A lone aspartate sits among lysines and uncharged residues on a patch of helix and loop in the N-acetyltransferase of Glutamicibacter halophytocola. That patch was the site for a nanobody, which was altered one substitution at a time. All structures and binding outcomes here came from a model, and none was measured.

Target sequence: MSEIQPVFLPERQRFALDDNGKIIGAAHYRDFDGAEGTERIFFHTTVDEDYAGQGLASVLVKFALQNTIASGAKIVAVCPYVKGYVAKHSEYDQHLAKPTRAHLEILPRG

Starting nanobody: QVQLQESGGGLVQPGGSLRLSCAASGTTLSGNRVGWYRQAPGKERELVASIYGSSFAFYAESVEGRFTISRDNVKNTLYLQMNSLKPEDTAMYYCRDYKTGSWGQGTQVTVSS

The predicted pose of the binder on its target:
């Protein structure tokens, strides 16, 4: 049982947790072309219930937000987990963009 | 030397209102993320609301629509307006400056009939 590692899956528009080839969680996003550049909208975060309680969602979201900042994109926090995460961690504050109706309109339904 | 001093707590009936204040010295609140946390007996301290800049206010689901976070940059004071109070809101309320990680001493809010 080696380490669970966060990975970037841009072709699937998500960041994921990988346990030796098994995807056990994801932070889903869509990119929006905003006035100040790309705005990455995080709208759904999951961790497999068998892996719950290990702080893995925090590991996943930290990786996802660091990668997003490194790419030059702003963070739009829509999913409850990411909203709460950035509210507790001031290091992301300069990289936030406010959620708008236009952001919500491009998200997949369900 | 950062110092945060909460005030405005008290005993109030369900449905009532209170306004908490957090006076700050040694830091300028307008440039920082600042917030209110609360802790009920036997529970962990939880984020109630935080604010960064003029546009980024966050509220816990349990208080959204009832509580409003704000700050007065001239007085360097953070506020929490609490309306429609419920017994579940009973807790010690703490102000936090995220830049320094500093906490105030807390102010007790008790909602009881």
């Amino acid at each position: 049982m080696s380490e669970i590692q966060p990975v970037f899956l841009p072709e699937r528009q998500r960041f994921a947790l990988d346990d030796n080839g098994k995807i056990i969680g994801a932070a889903h996003y869509r990119d929006f072309d905003g006035a100040e550049g790309t705005e990455r909208i995080f709208f759904h975060t999951t961790v497999d219930e068998d892996y719950a309680g290990q702080g893995l969602a925090s590991v996943l979201v930290k990786f996802a937000l660091q990668n997003t900042i490194a790419s030059g994109a702003k963070i739009v926090a829509v999913c409850p987990y990411v909203k709460g995460y950035v509210a507790k961690h001031s290091e992301y504050d300069q990289h936030l963009a406010k959620p708008t109706r236009a952001h919500l309109e491009i998200l997949p339904r369900g | 030397q950062v110092q945060l001093q909460e005030s405005g707590g008290g005993l109030v009936q369900p449905g009532g209102s209170l306004r908490l204040s957090c006076a700050a010295s040694g830091t300028t609140l307008s440039g920082n993320r600042v917030g209110w946390y609360r802790q009920a007996p036997g529970k962990e301290r939880e984020l109630v609301a935080s604010i960064y800049g003029s546009s980024f206010a966050f509220y816990a689901e349990s208080v959204e629509g009832r509580f409003t976070i704000s700050r007065d940059n001239v007085k360097n004071t953070l506020y929490l307006q609490m309306n429609s109070l419920k017994p579940e809101d009973t807790a010690m309320y703490y102000c936090r400056d995220y830049k320094t990680g500093s906490w105030g001493q807390g102010t007790q809010v008790t909602v009881s009939s």

Residues are numbered sequentially along each chain, not by an antibody scheme. Each mutant was made from the best design so far, called the parent, and compared with it.

The first substitution was R33F, in CDR1, where the arginine lay against the target's A87 and formed a salt bridge with that aspartate, D93. The predicted interaction suffered badly. The mutant could not be placed reliably on the target, probably because phenylalanine has no charge to offer D93.

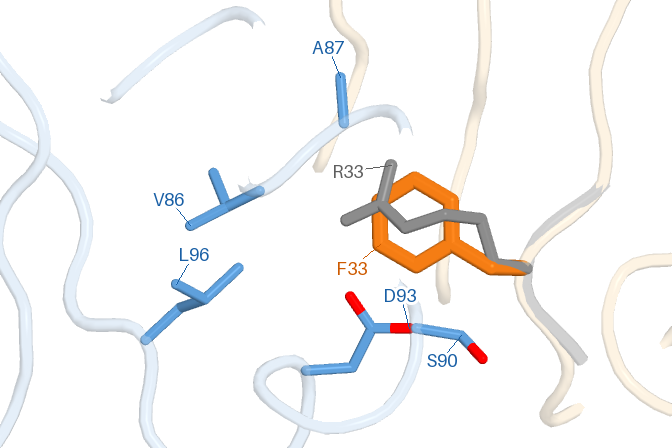
R33F is overlaid on the parent's pose near target V86, A87 and D93, with the old side chain gray, the new one orange and the target blue. The close-ups each come from a single predicted structure, whose polar contacts are dashed; the text goes by what most predictions agree on, which may be fewer bonds.

Y98P, in CDR3, replaced a tyrosine that hydrogen-bonded to the backbone of target A87 and touched K88 and S90. The mutant's predicted binding was judged far worse, and no dependable pose emerged. Proline restricts the backbone and lacks an amide hydrogen, so it may have distorted the loop.

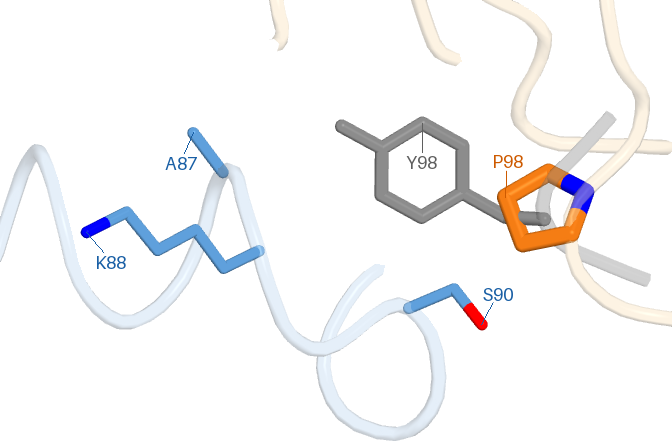
Y98P is shown with target A87, K88 and S90.

F58Y added a hydroxyl to a CDR2 ring resting on the target's helix at K83, G84 and A87. In the model, this mutant performed better than the parent and took its place. The tyrosine touched the same residues, so the contacts did not explain the gain.

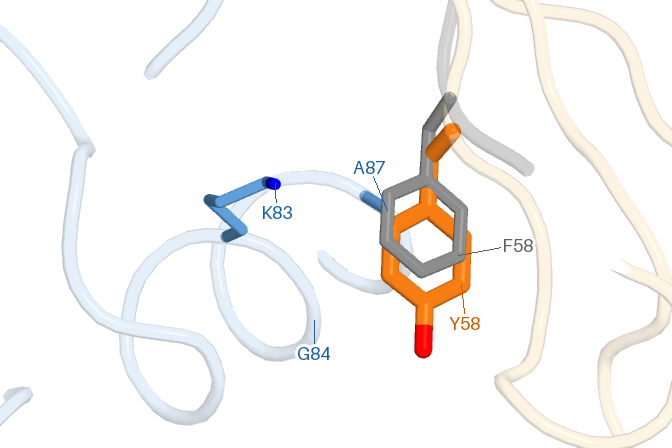
F58Y is shown with target K83, G84 and A87.

Y98I exchanged the CDR3 tyrosine, with its hydrogen bond to target A87 and contacts with K88 and S90, for a branched hydrocarbon. The computed interaction benefited, and the substitution was kept. Isoleucine touched the target's H89, while the nanobody's R33 gained a hydrogen bond to the backbone of V86 and its K99 reached S90. The smaller side chain may have let its neighbors settle closer.

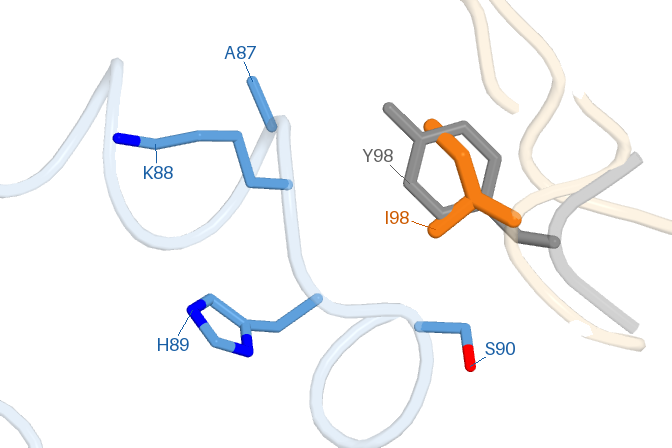
Y98I is shown with target A87, K88, H89 and S90.

Y52I, in CDR2, removed a ring that lay against target D93. Binding was predicted to be far worse than the parent's. The model found no convincing pose, suggesting that a short, branched side chain could not replace tyrosine's flat face and polar tip.

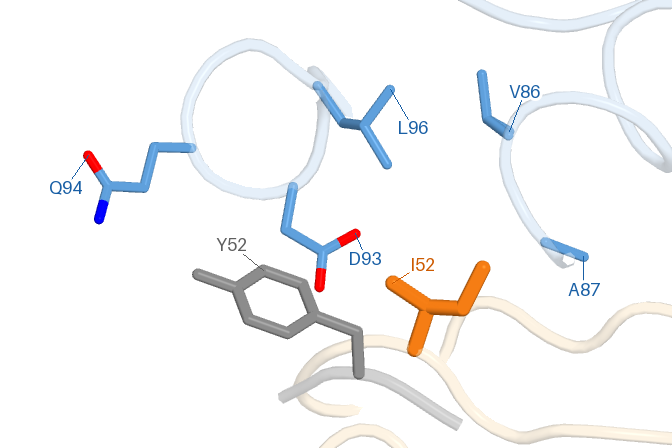
Y52I is shown with target V86, A87, D93, Q94 and L96.

K99N changed the nanobody's CDR3 lysine, which touched target S90. The mutant was predicted to perform on par with the parent, and the lysine stayed. Asparagine also touched S90, so positive charge seemed unnecessary here.

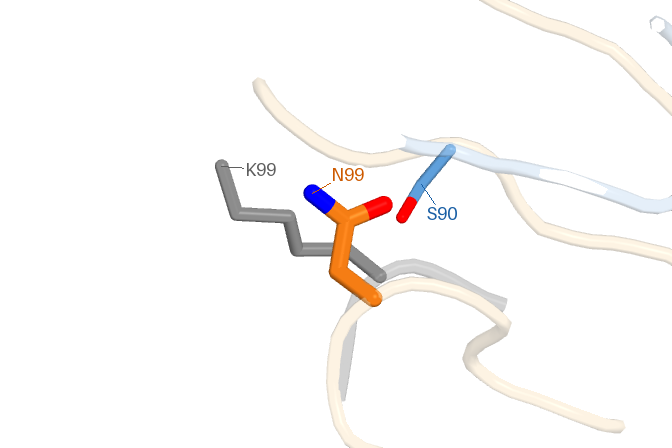
K99N is shown with target S90.

Y52K put a positive charge in place of the ring beside target D93. The modelled interaction suffered greatly. Lysine did form a salt bridge with D93, but the nanobody's R33 lost its hydrogen bond to V86 and its close fit against D93, and its F56 lost touch with A97. A second cation may have competed with the arginine, showing how a new salt bridge can cost more than it brings.

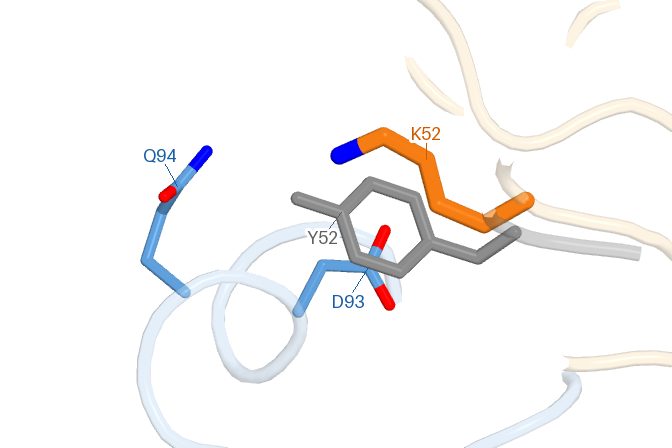
Y52K is shown with target D93 and Q94.

R33F was then made in the current parent, where the arginine bonded to the target's V86 backbone as well as touching A87 and pairing with D93. Predicted binding was again judged far worse, without a trustworthy pose. The ring could supply neither polar interaction, which likely explains the loss.

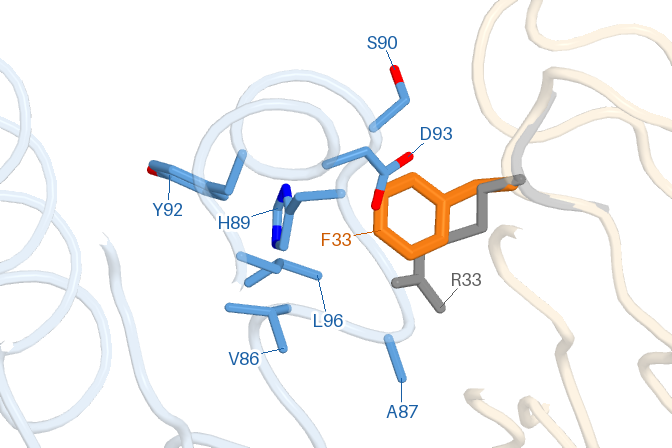
R33F is overlaid on the parent's pose near target V86, A87, H89 and D93.

F56R replaced a CDR2 phenylalanine lying along the target's loop at L96, A97 and K98. The mutant performed far worse than the parent in the prediction, and its position on the target was uncertain. A charged side chain probably suited neither the hydrophobic L96 nor the nearby lysines.

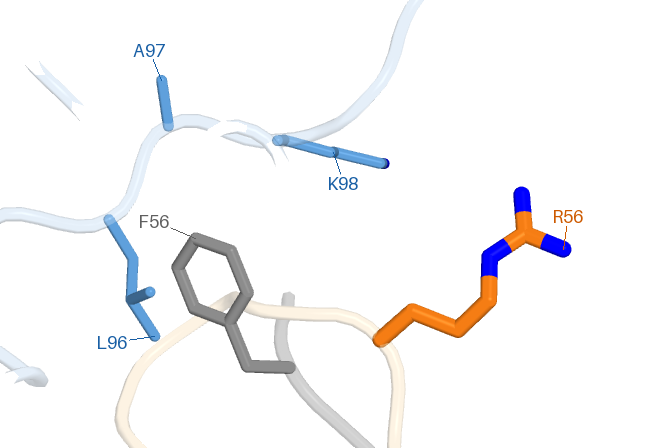
F56R is overlaid on the parent's pose near target L96, A97 and K98.

R33T put a small polar residue in place of the arginine that engaged target V86, A87 and D93. The predicted interaction suffered severely, and no reliable complex was found. Since both a large ring and a small alcohol fared poorly, the position appeared to need arginine's reach and charge together.

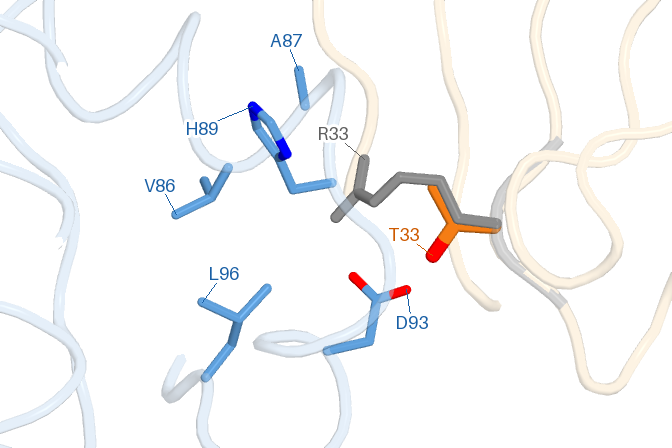
R33T is overlaid on the parent's pose near target V86, A87 and D93.

Y58E swapped the ring covering target K83, G84 and A87 for an acid. The mutant's computed binding was judged far worse, with no settled pose. Although glutamate could in principle pair with K83, it was probably a poor cover for the small, nonpolar glycine and alanine.

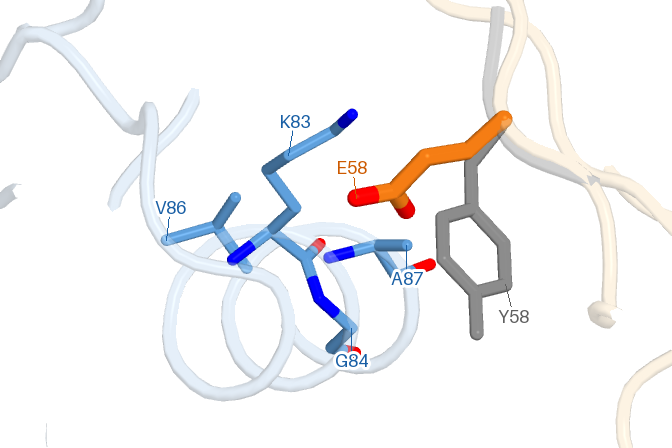
Y58E is overlaid on the parent's pose near target K83, G84, V86 and A87.

S55W enlarged a CDR2 serine that only grazed the target's K98. This mutant was predicted to outperform the parent and became the new one. Tryptophan spread across target L96, A97, K98 and P99, while the nanobody's F56 traded A97 and K98 for K83, V86 and A87. The gain plausibly came from dividing the surface, with one ring on the loop and the other turned toward the helix.

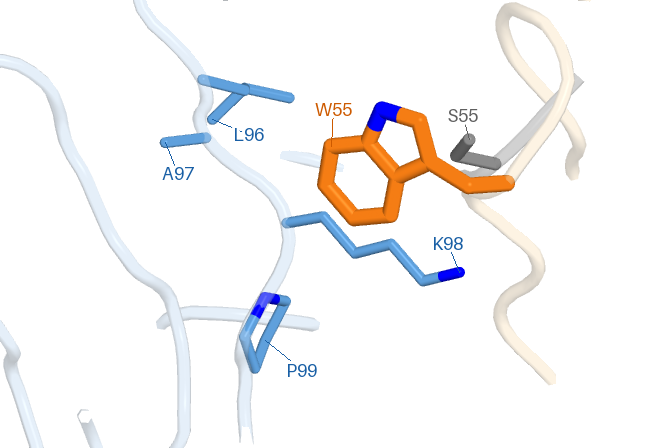
S55W is shown with target L96, A97, K98 and P99.

F56L trimmed that neighboring ring, which now touched target K83, V86, A87 and L96. The modelled interaction suffered heavily. Leucine kept the helix contacts but missed L96. The nanobody's R33 and Y52 gained hydrogen bonds to the target's backbone, yet its framework residue L47 lost contact with A87 and K88. Hydrophobicity alone seemed insufficient without a ring large enough to span helix and loop.

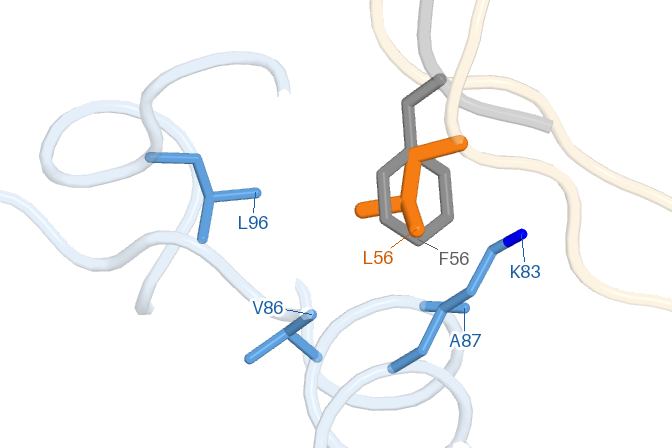
F56L is shown with target K83, V86, A87 and L96.

Y58L put an aliphatic side chain in place of the ring over target K83, G84 and A87. Its predicted binding was judged far worse. Leucine touched the same residues, but K83 lost both its contact with the nanobody's F56 and a hydrogen bond to the backbone of the nanobody's A57. A flat ring may be needed to seat this stretch of CDR2 against the helix.

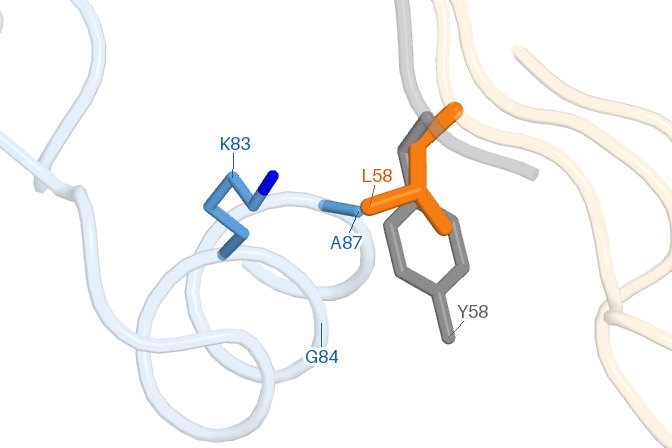
Y58L is shown with target K83, G84 and A87.

I98T made a smaller, more polar residue of the CDR3 isoleucine, which by now only brushed target A87, K88, H89 and S90. In the model, the mutant performed worse than the parent. Threonine rested against H89 and S90, so lost contact was no explanation. The position may simply prefer a medium-sized nonpolar side chain.

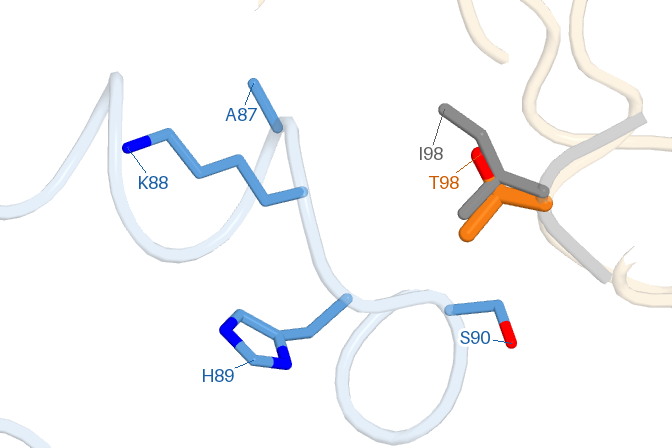
I98T is shown with target A87, K88, H89 and S90.

Y58F removed the hydroxyl from the ring on target K83, G84 and A87, reversing the earlier substitution. The predicted interaction was essentially unaffected, and the parent kept its tyrosine. The contacts were unchanged, suggesting that the ring mattered most and that the hydroxyl's earlier advantage depended on the surrounding design.

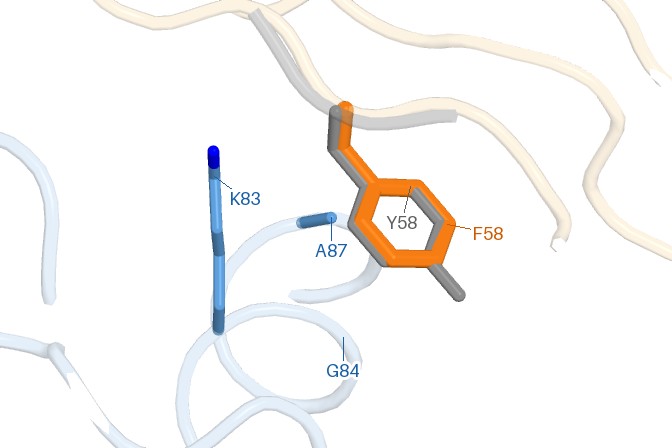
Y58F is shown with target K83, G84 and A87.

Y52L replaced the tyrosine that lay against target D93 and, in this parent, hydrogen-bonded to Q94. Computed binding was judged far worse. Leucine still touched D93 but could not bond to Q94, and the link between the nanobody's A57 backbone and target K83 also disappeared. Together with the isoleucine and lysine results, this pointed to a need for tyrosine's shape, its hydroxyl or both.

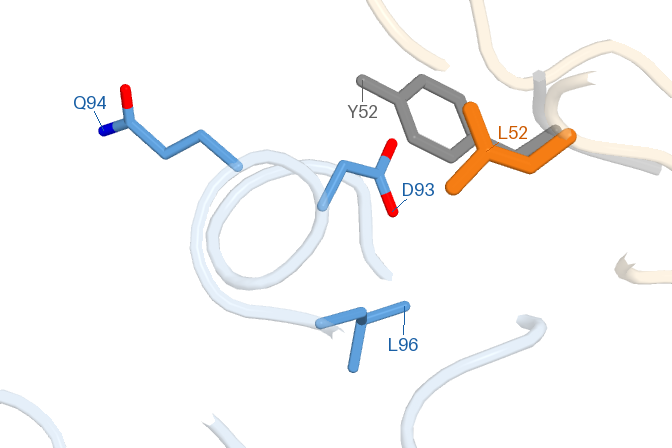
Y52L is shown with target D93, Q94 and L96.

The best design overall carried F58Y, Y98I and S55W. It was predicted to bind far better than the starting nanobody, and its interface was modelled with confidence.

Final nanobody: QVQLQESGGGLVQPGGSLRLSCAASGTTLSGNRVGWYRQAPGKERELVASIYGSWFAYYAESVEGRFTISRDNVKNTLYLQMNSLKPEDTAMYYCRDIKTGSWGQGTQVTVSS

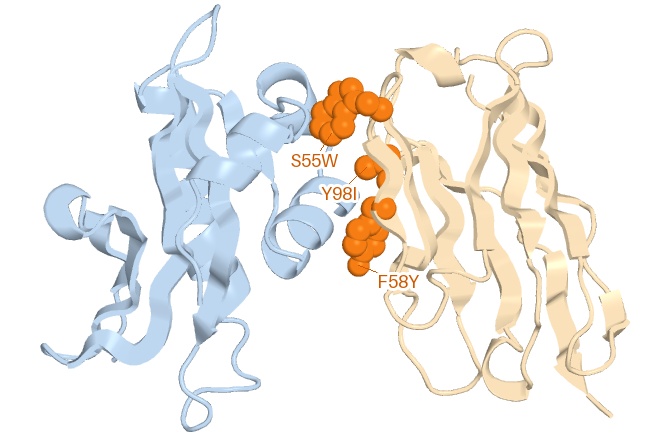
The final complex is shown with the target pale blue, the nanobody pale orange and the side chains that differ from the start as orange spheres.

For this target, the predictions favor a binder with arginine at 33, paired with target D93 and bonded to the V86 backbone, next to a row of aromatic residues in CDR2. These are tyrosine at 52 for D93 and Q94, tryptophan at 55 for the loop from L96 to P99, phenylalanine at 56 between helix and loop, and tyrosine or phenylalanine at 58 over G84 and A87. The binder's L47, S50 and A57 also met the helix but were never varied. In CDR3, isoleucine was preferred at 98 despite little direct contact, and 99 accepted lysine or asparagine. The predictions argue against removing the arginine, placing proline or threonine at 98, or trading the rings at 52, 56 and 58 for aliphatic or charged side chains, even where an opposite charge lies close by.